Researcher: The target is phosphatidylethanolamine-binding protein from Euechinoidea.

Target sequence: MEKHEVVPDIIDVVPEHVAEIAWSDDVMTNMGNELTPTQVKLPPTNISWPSEPNALYTLVLIDPDAPSRKDRSVGEVLHWLVINIPGCQVNQGQVHAEHIGSGPREGSGLHRYIFLVYRQPGHMTPPSGEDAYRPRNSERRIRWNARRFASEHDLGKPVAANFYVAQYDDYVPTFYKELHANDPQ

Starting minibinder: GIKSMRVKFPASYPVDVVLILVGHMKSVLRELNIPYKTSIDKKENVYIDFEYDEKDDREVLAAAEPYAQ

Computed backbone of the complex, before any changes:
């Protein structure tokens, strides 16, 4: 956390717990290890943290390093937002920003991709009405602010976190295969 | 009247960000029944071009605001 400056760039204190985040037995977060866009193109298959049975949680995934670590003018980029998660059963939460894999530009260096888990004070009303649809389409995906979001929803400090770093690989150009999907013509 | 607009999604943004933002702009245009064209230049900037009735200014400009001047 501190070696990679996640504290204090993104959060004020190292959370009490490390979230377990894995895509496979061999692909998992370990507090700043390098993973590839190819490895993380889909949502993690195993996510857990020490949770209370009747508590609700918020999970976010952000990239503060857009366009790059040295120029964070587009960051934070919101890659995933799930609210009202019962315990750590993320698949039973409400998705308000669909998971998007890592797509850093060639030459932009390593980006930090940070999972934050917050314990909710109670049931959360979804962010703005139109955003309730948002699997892929949120104008609020750039210049997002985890501290402000947490303050506005009384989330306090994160109870768990983990992260990986990633840079461009040859999977990233395949994002453009969707560019013309559903276009008229 | 009828207006023309080109929205630019710059190559300085991560590719994942560009596709999210392009998707949102297209979603707004489809809800308004506005046809559009998507293109990408040699520098990998992405563009959406369309014409719209100024009655839709508010919604079109709000969706384009992150890329407006």
């Amino acid at each position: 956390m501190e070696k990679h400056e996640v504290v204090p760039d993104i959060i004020d204190v190292v959370p009490e717990h490390v979230a377990e985040i894995a895509w496979s037995d061999d692909v998992m977060t370990n507090m700043g290890n390098e993973l590839t866009p190819t490895q993380v193109k889909l949502p993690p298959t195993n996510i857990s943290w020490p949770s209370e049975p009747n508590a609700l949680y918020t999970l976010v995934l952000i990239d503060p390093d857009a366009p790059s670590r040295k120029d964070r003018s587009v960051g934070e980029v919101l890659h995933w937002l799930v609210i009202n998660i019962p315990g750590c059963q993320v698949n039973q939460g409400q998705v308000h920003a669909e998971h998007i894999g890592s797509g850093p530009r060639e030459g932009s260096g390593l980006h930090r991709y940070i999972f934050l888990v917050y314990r909710q004070p109670g049931h959360m009303t979804p962010p703005s009405g139109e955003d309730a649809y948002r699997p892929r389409n949120s104008e609020r995906r750039i210049r997002w602010n985890a501290r402000r979001f947490a303050s506005e929803h009384d989330l306090g400090k994160p109870v768990a976190a983990n992260f990986y770093v990633a840079q461009y690989d040859d999977y990233v150009p395949t994002f453009y295969k969707e560019l013309h999907a559903n276009d008229p013509q | 009247g009828i207006k023309s607009m080109r929205v630019k999604f710059p190559a300085s943004y991560p590719v994942d960000v560009v596709l999210i933002l392009v998707g949102h702009m297209k979603s707004v245009l489809r809800e308004l029944n506005i046809p559009y064209k998507t293109s990408i230049d040699k520098k990998e900037n992405v563009y959406i071009d369309f014409e719209y009735d100024e009655k839709d200014d508010r919604e079109v400009l709000a969706a384009a605001e992150p890329y407006a001047q």

Modeller: All structures and binding effects here are computed estimates, untested by experiment.

Researcher: What does Lys26Leu do in the binder's first helix?

Modeller: It comes out behind the starting design in the prediction. Lysine forms a salt bridge with target Asp183 and hydrogen-bonds to the backbone of target Leu179. Leucine can do neither, which probably explains the setback.

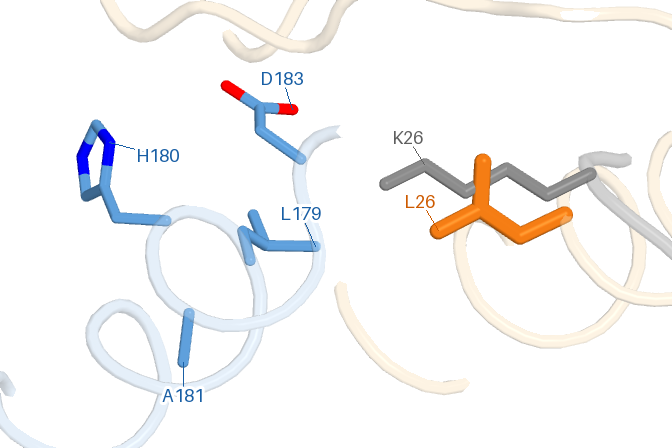
Lys26Leu near target Leu179 and Asp183, with the old side chain gray, the new one orange and target residues blue. The close-ups each come from a single predicted structure, whose polar contacts are dashed; a bond that most other predictions lack is treated as absent in the text.

Researcher: And Ser12Glu/Ile20Val, in a loop and the helix after it?

Modeller: The pair comes out ahead in the prediction and becomes the best design so far. Glu12 only grazes target Pro67 and Val74, while the smaller Val20 still rests against target Ile100 and Arg141. Binder Pro14 gains contact with target Val77, but neither substitution can be credited alone.

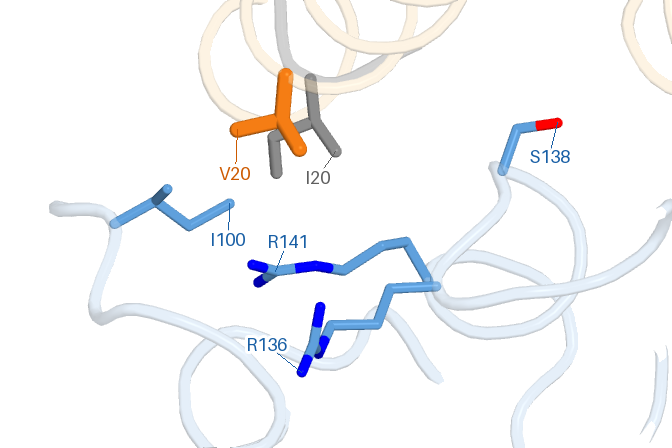
Ile20Val beside target Ile100 and Arg141.

Researcher: How does Val15Tyr fare at the start of that helix?

Modeller: It comes out about level with the best design so far, so valine stays. Both residues bond backbone to backbone with target Gly103 and lie against target Arg105, Val172, Phe175 and Tyr176. The ring also reaches target Pro173, but neighboring contacts are both gained and lost, perhaps cancelling out.

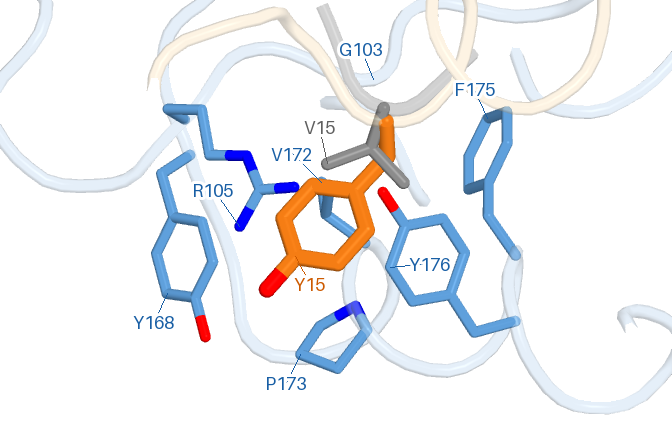
Val15Tyr among target Gly103, Arg105, Pro173 and Tyr176.

Researcher: What about Ala11Asp, in the preceding loop?

Modeller: The prediction puts it ahead, and it is kept. The backbone hydrogen bond to target Arg105 persists, and binder Ile40 regains contact with target Leu179. A negative charge near the arginine may help, although no salt bridge appears.

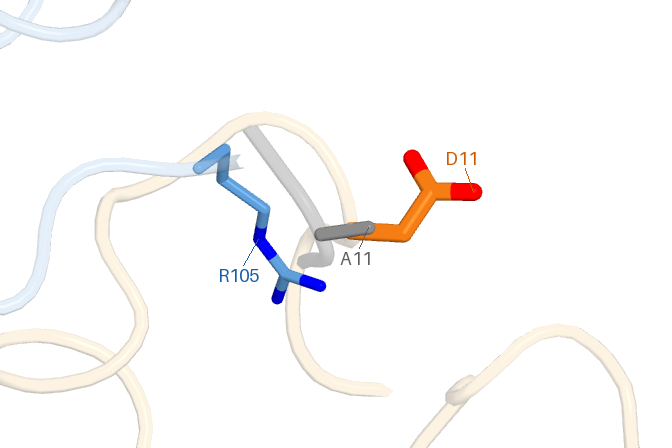
Ala11Asp beside target Arg105.

Researcher: Back in the helix, what happens with Lys26Met?

Modeller: It falls far behind in the prediction, with no reliable placement on the target. Methionine is long and flexible but uncharged. As with leucine, losing lysine's bonds to target Leu179 and Asp183 is the likely cost.

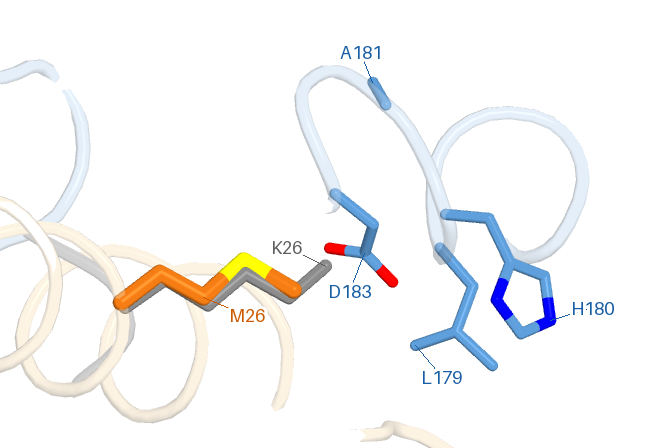
Lys26Met overlaid on the earlier design's pose, near target Leu179 and Asp183.

Researcher: And Tyr13Asp/Val18Tyr, spanning the loop and helix?

Modeller: This trial comes out far behind, and its modelled binding mode is uncertain. Binder Tyr13 had touched target Val74 and hydrogen-bonded to target Arg105 and Arg143, whereas Val18 hardly met the target. Removing one ring or adding the other could be responsible.

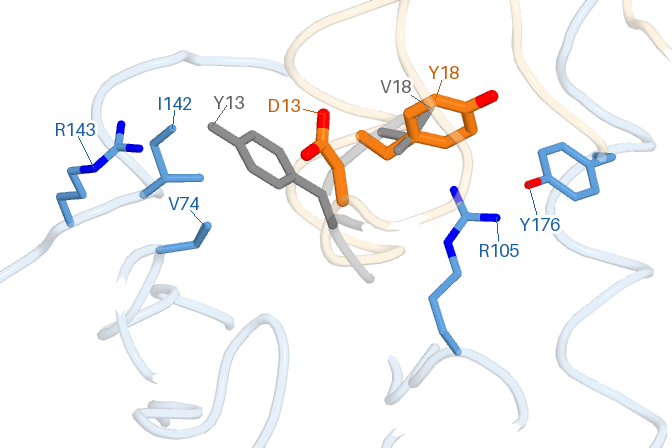
Tyr13Asp/Val18Tyr overlaid on the earlier design's pose, near target Val74, Arg105 and Arg143.

Researcher: What does Asp16Tyr do, early in the helix?

Modeller: The prediction places it far behind. Aspartate hydrogen-bonds to the backbone of target Gly103. Tyrosine bonds to target His79 instead, and binder Val15 loses its own backbone bond to Gly103. The bulky ring seems to disturb a closely fitted anchor.

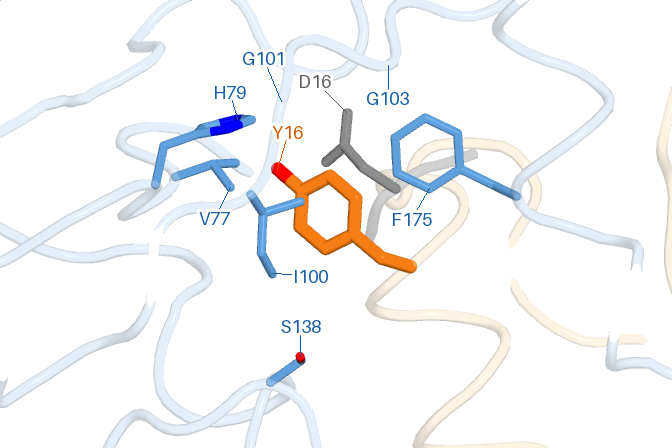
Asp16Tyr among target His79, Ile100, Gly103 and Phe175.

Researcher: And Val17Asp, one residue along?

Modeller: It comes out far behind in the prediction, without a dependable pose. Valine sits against target Val77 and Ile142, and burying a charge between these hydrophobic side chains is probably costly.

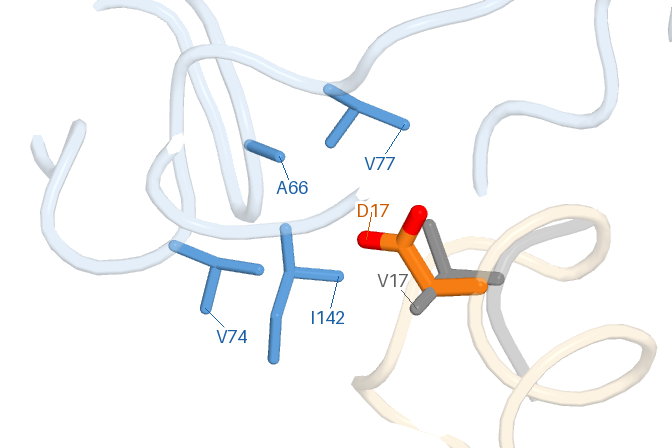
Val17Asp overlaid on the earlier design's pose, near target Val77 and Ile142.

Researcher: How about Pro14Asp, just before the helix?

Modeller: That lands far behind in the prediction. Proline contacts target Ala66. Aspartate touches target Pro104 and bonds to the backbone of target Arg105, but lies close to target Asp63. Repulsion between the acids, and perhaps lost loop rigidity, may outweigh the new contacts.

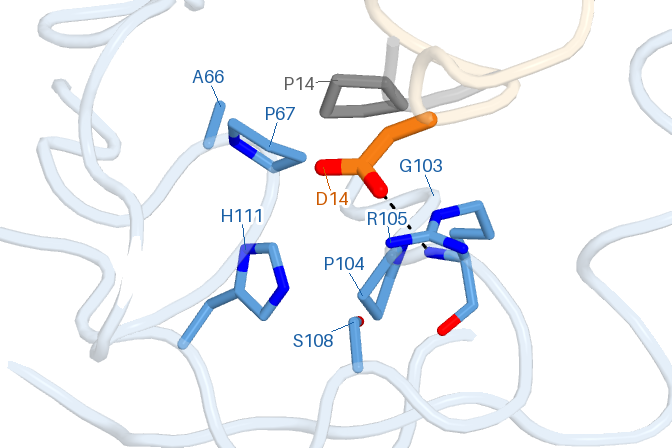
Pro14Asp near target Ala66, Pro104 and Arg105.

Researcher: What comes of Val15Phe/Asp16Leu, at the helix's start?

Modeller: Together they come out far behind, and the modelled binder shifts. Phe15 keeps the backbone bond to target Gly103, but Leu16 cannot supply aspartate's side-chain bond. The earlier tyrosine trials point toward position 16 as the cause, though this pair does not isolate it.

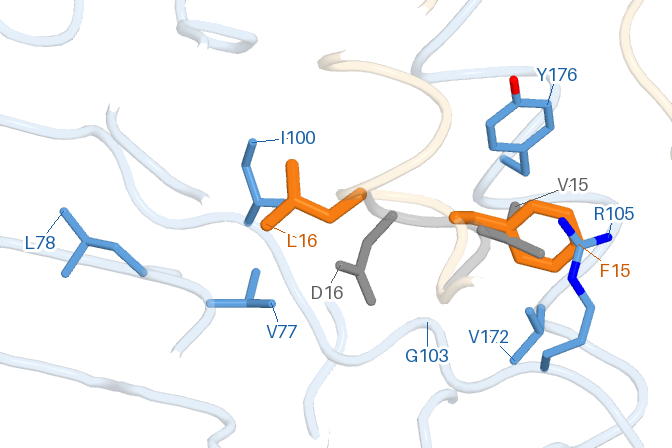
Val15Phe/Asp16Leu among target Val77, Ile100, Gly103 and Tyr176.

Researcher: And Tyr13Val alone, in the loop?

Modeller: It ends up far behind in the prediction. Valine merely brushes target Arg105, giving up tyrosine's contact with target Val74 and its bonds to target Arg105 and Arg143. The site appears to need the ring's reach and polar tip.

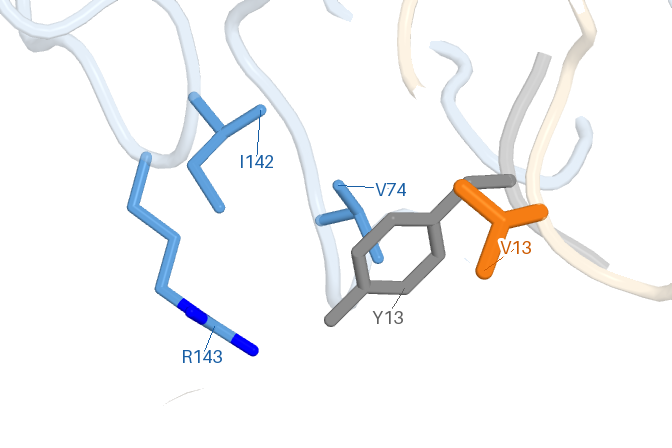
Tyr13Val near target Val74, Ile142 and Arg143.

Researcher: What does Leu21Tyr do in mid-helix?

Modeller: The prediction puts it behind. Leucine leans on target Glu139, while tyrosine contacts target Arg141 and Ile142 and bonds to their backbones. Binder Val20 and Thr38 each lose a contact, but the contacts do not clearly explain the result.

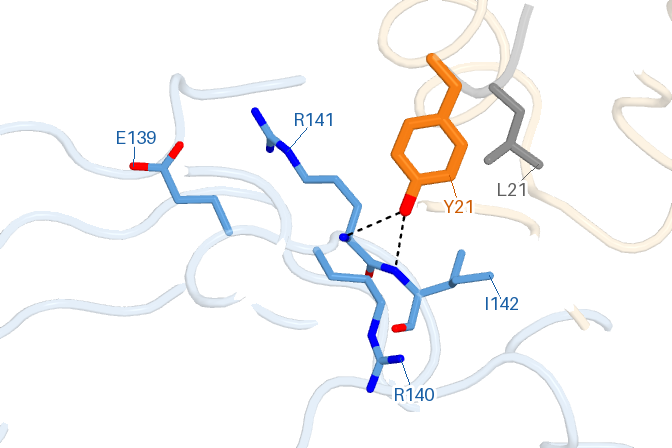
Leu21Tyr beside target Glu139, Arg141 and Ile142.

Researcher: And Val17Ser/Ile40Val, in the helix and second strand?

Modeller: This pair comes out behind in the prediction. Ser17 only skims target Val77 and Ile142, while Val40 leaves target Tyr176 and scarcely reaches target Leu179. Both reduce hydrophobic packing, so either may contribute.

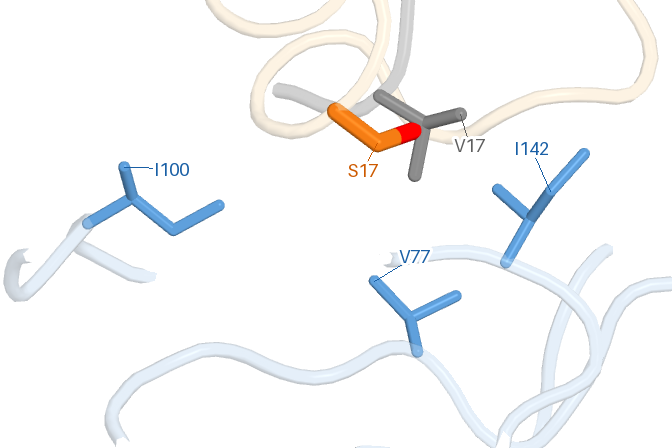
Val17Ser near target Val77, Ile100 and Ile142.

Researcher: How does Glu44Leu fare in the third strand?

Modeller: It comes out ahead in the prediction and joins the best design so far. Glutamate's salt bridge with target Arg105 gives way to a hydrogen bond from the binder backbone, and leucine settles against target Pro173 and Tyr176. Binder Val18 and Val46 also gain contact with that tyrosine. Covering this hydrophobic patch seems worth more than the salt bridge.

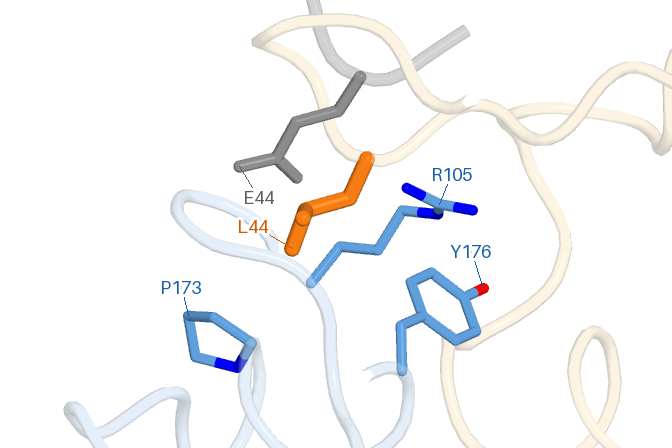
Glu44Leu beside target Arg105, Pro173 and Tyr176.

Researcher: What does the loop substitution Pro14Asp do on this background?

Modeller: Again it is far behind in the prediction. Proline's contacts with target Ala66 and Val77 disappear, and binder Tyr13 loses its backbone bond to target Arg105. Aspartate once more approaches target Asp63, supporting the idea of repulsion.

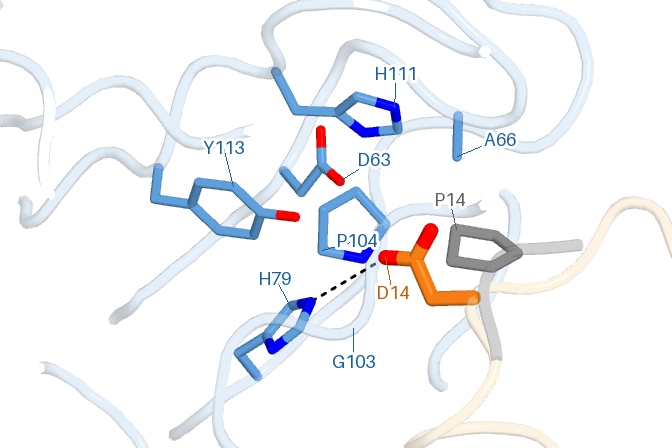
Pro14Asp near target Asp63, Ala66 and His79.

Researcher: And Asn45Ile, in the third strand?

Modeller: It comes out behind in the prediction. Asparagine only grazes target Arg105, and isoleucine makes no lasting contact. Binder Pro14 loses touch with target Val77, but the cause is unclear.

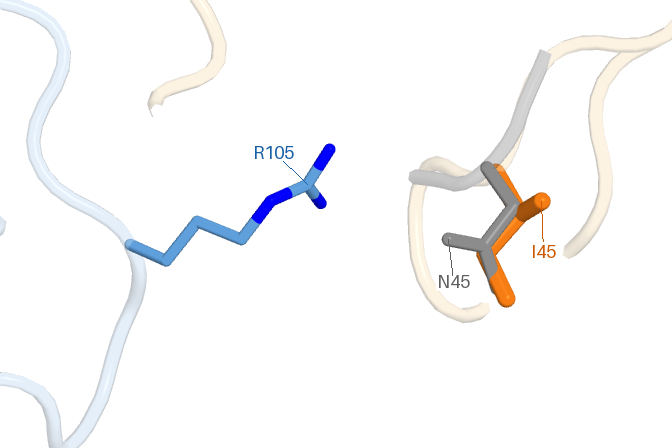
Asn45Ile near target Arg105.

Researcher: What about Pro14Leu/Tyr36Phe, in separate loops?

Modeller: The prediction leaves them far behind. Leu14 keeps contact with target Ala66 but trades target Val77 for Pro104. Phe36 still lies against target Asp183 and Pro184, yet lacks the hydroxyl that bonded to Asp183. A looser loop, the missing bond or both could matter.

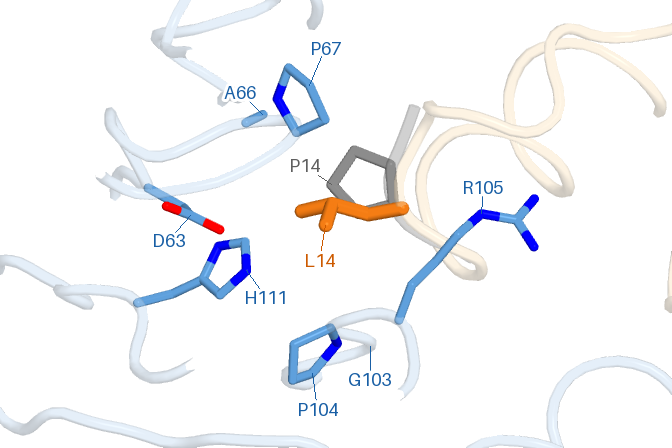
Pro14Leu near target Ala66 and Pro104.

Researcher: Which design is best overall?

Modeller: The one carrying Ala11Asp/Ser12Glu/Ile20Val/Glu44Leu. It comes out far ahead of the start in the prediction, with a confidently modelled interface.

Its sequence: GIKSMRVKFPDEYPVDVVLVLVGHMKSVLRELNIPYKTSIDKKLNVYIDFEYDEKDDREVLAAAEPYAQ

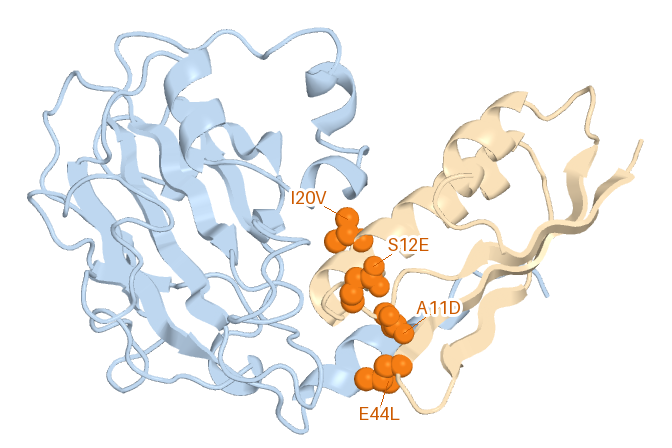
The final complex, with the target pale blue, the binder pale orange and side chains that differ from the start as orange spheres.

Researcher: What does this target want from a binder?

Modeller: The predictions favor a closely fitted loop and helix start. Binder Tyr13 offers a ring to target Val74 and Ile142, Pro14 stays neutral near target Asp63, Val15 and Asp16 hydrogen-bond to target Gly103, and Val17 provides hydrophobic contact with target Val77. Position 15 tolerates tyrosine, and an acid at 11 is favored near target Arg105.

They also favor hydrophobic strand residues at binder positions 40, 44 and 46 over target Pro173, Tyr176 and Leu179, and a positive Lys26 facing target Asp183, where binder Tyr36 also bonds. They argue against acids at 14 or 17, a bulky replacement for Asp16, a small residue at 13 and nonpolar replacements for Lys26.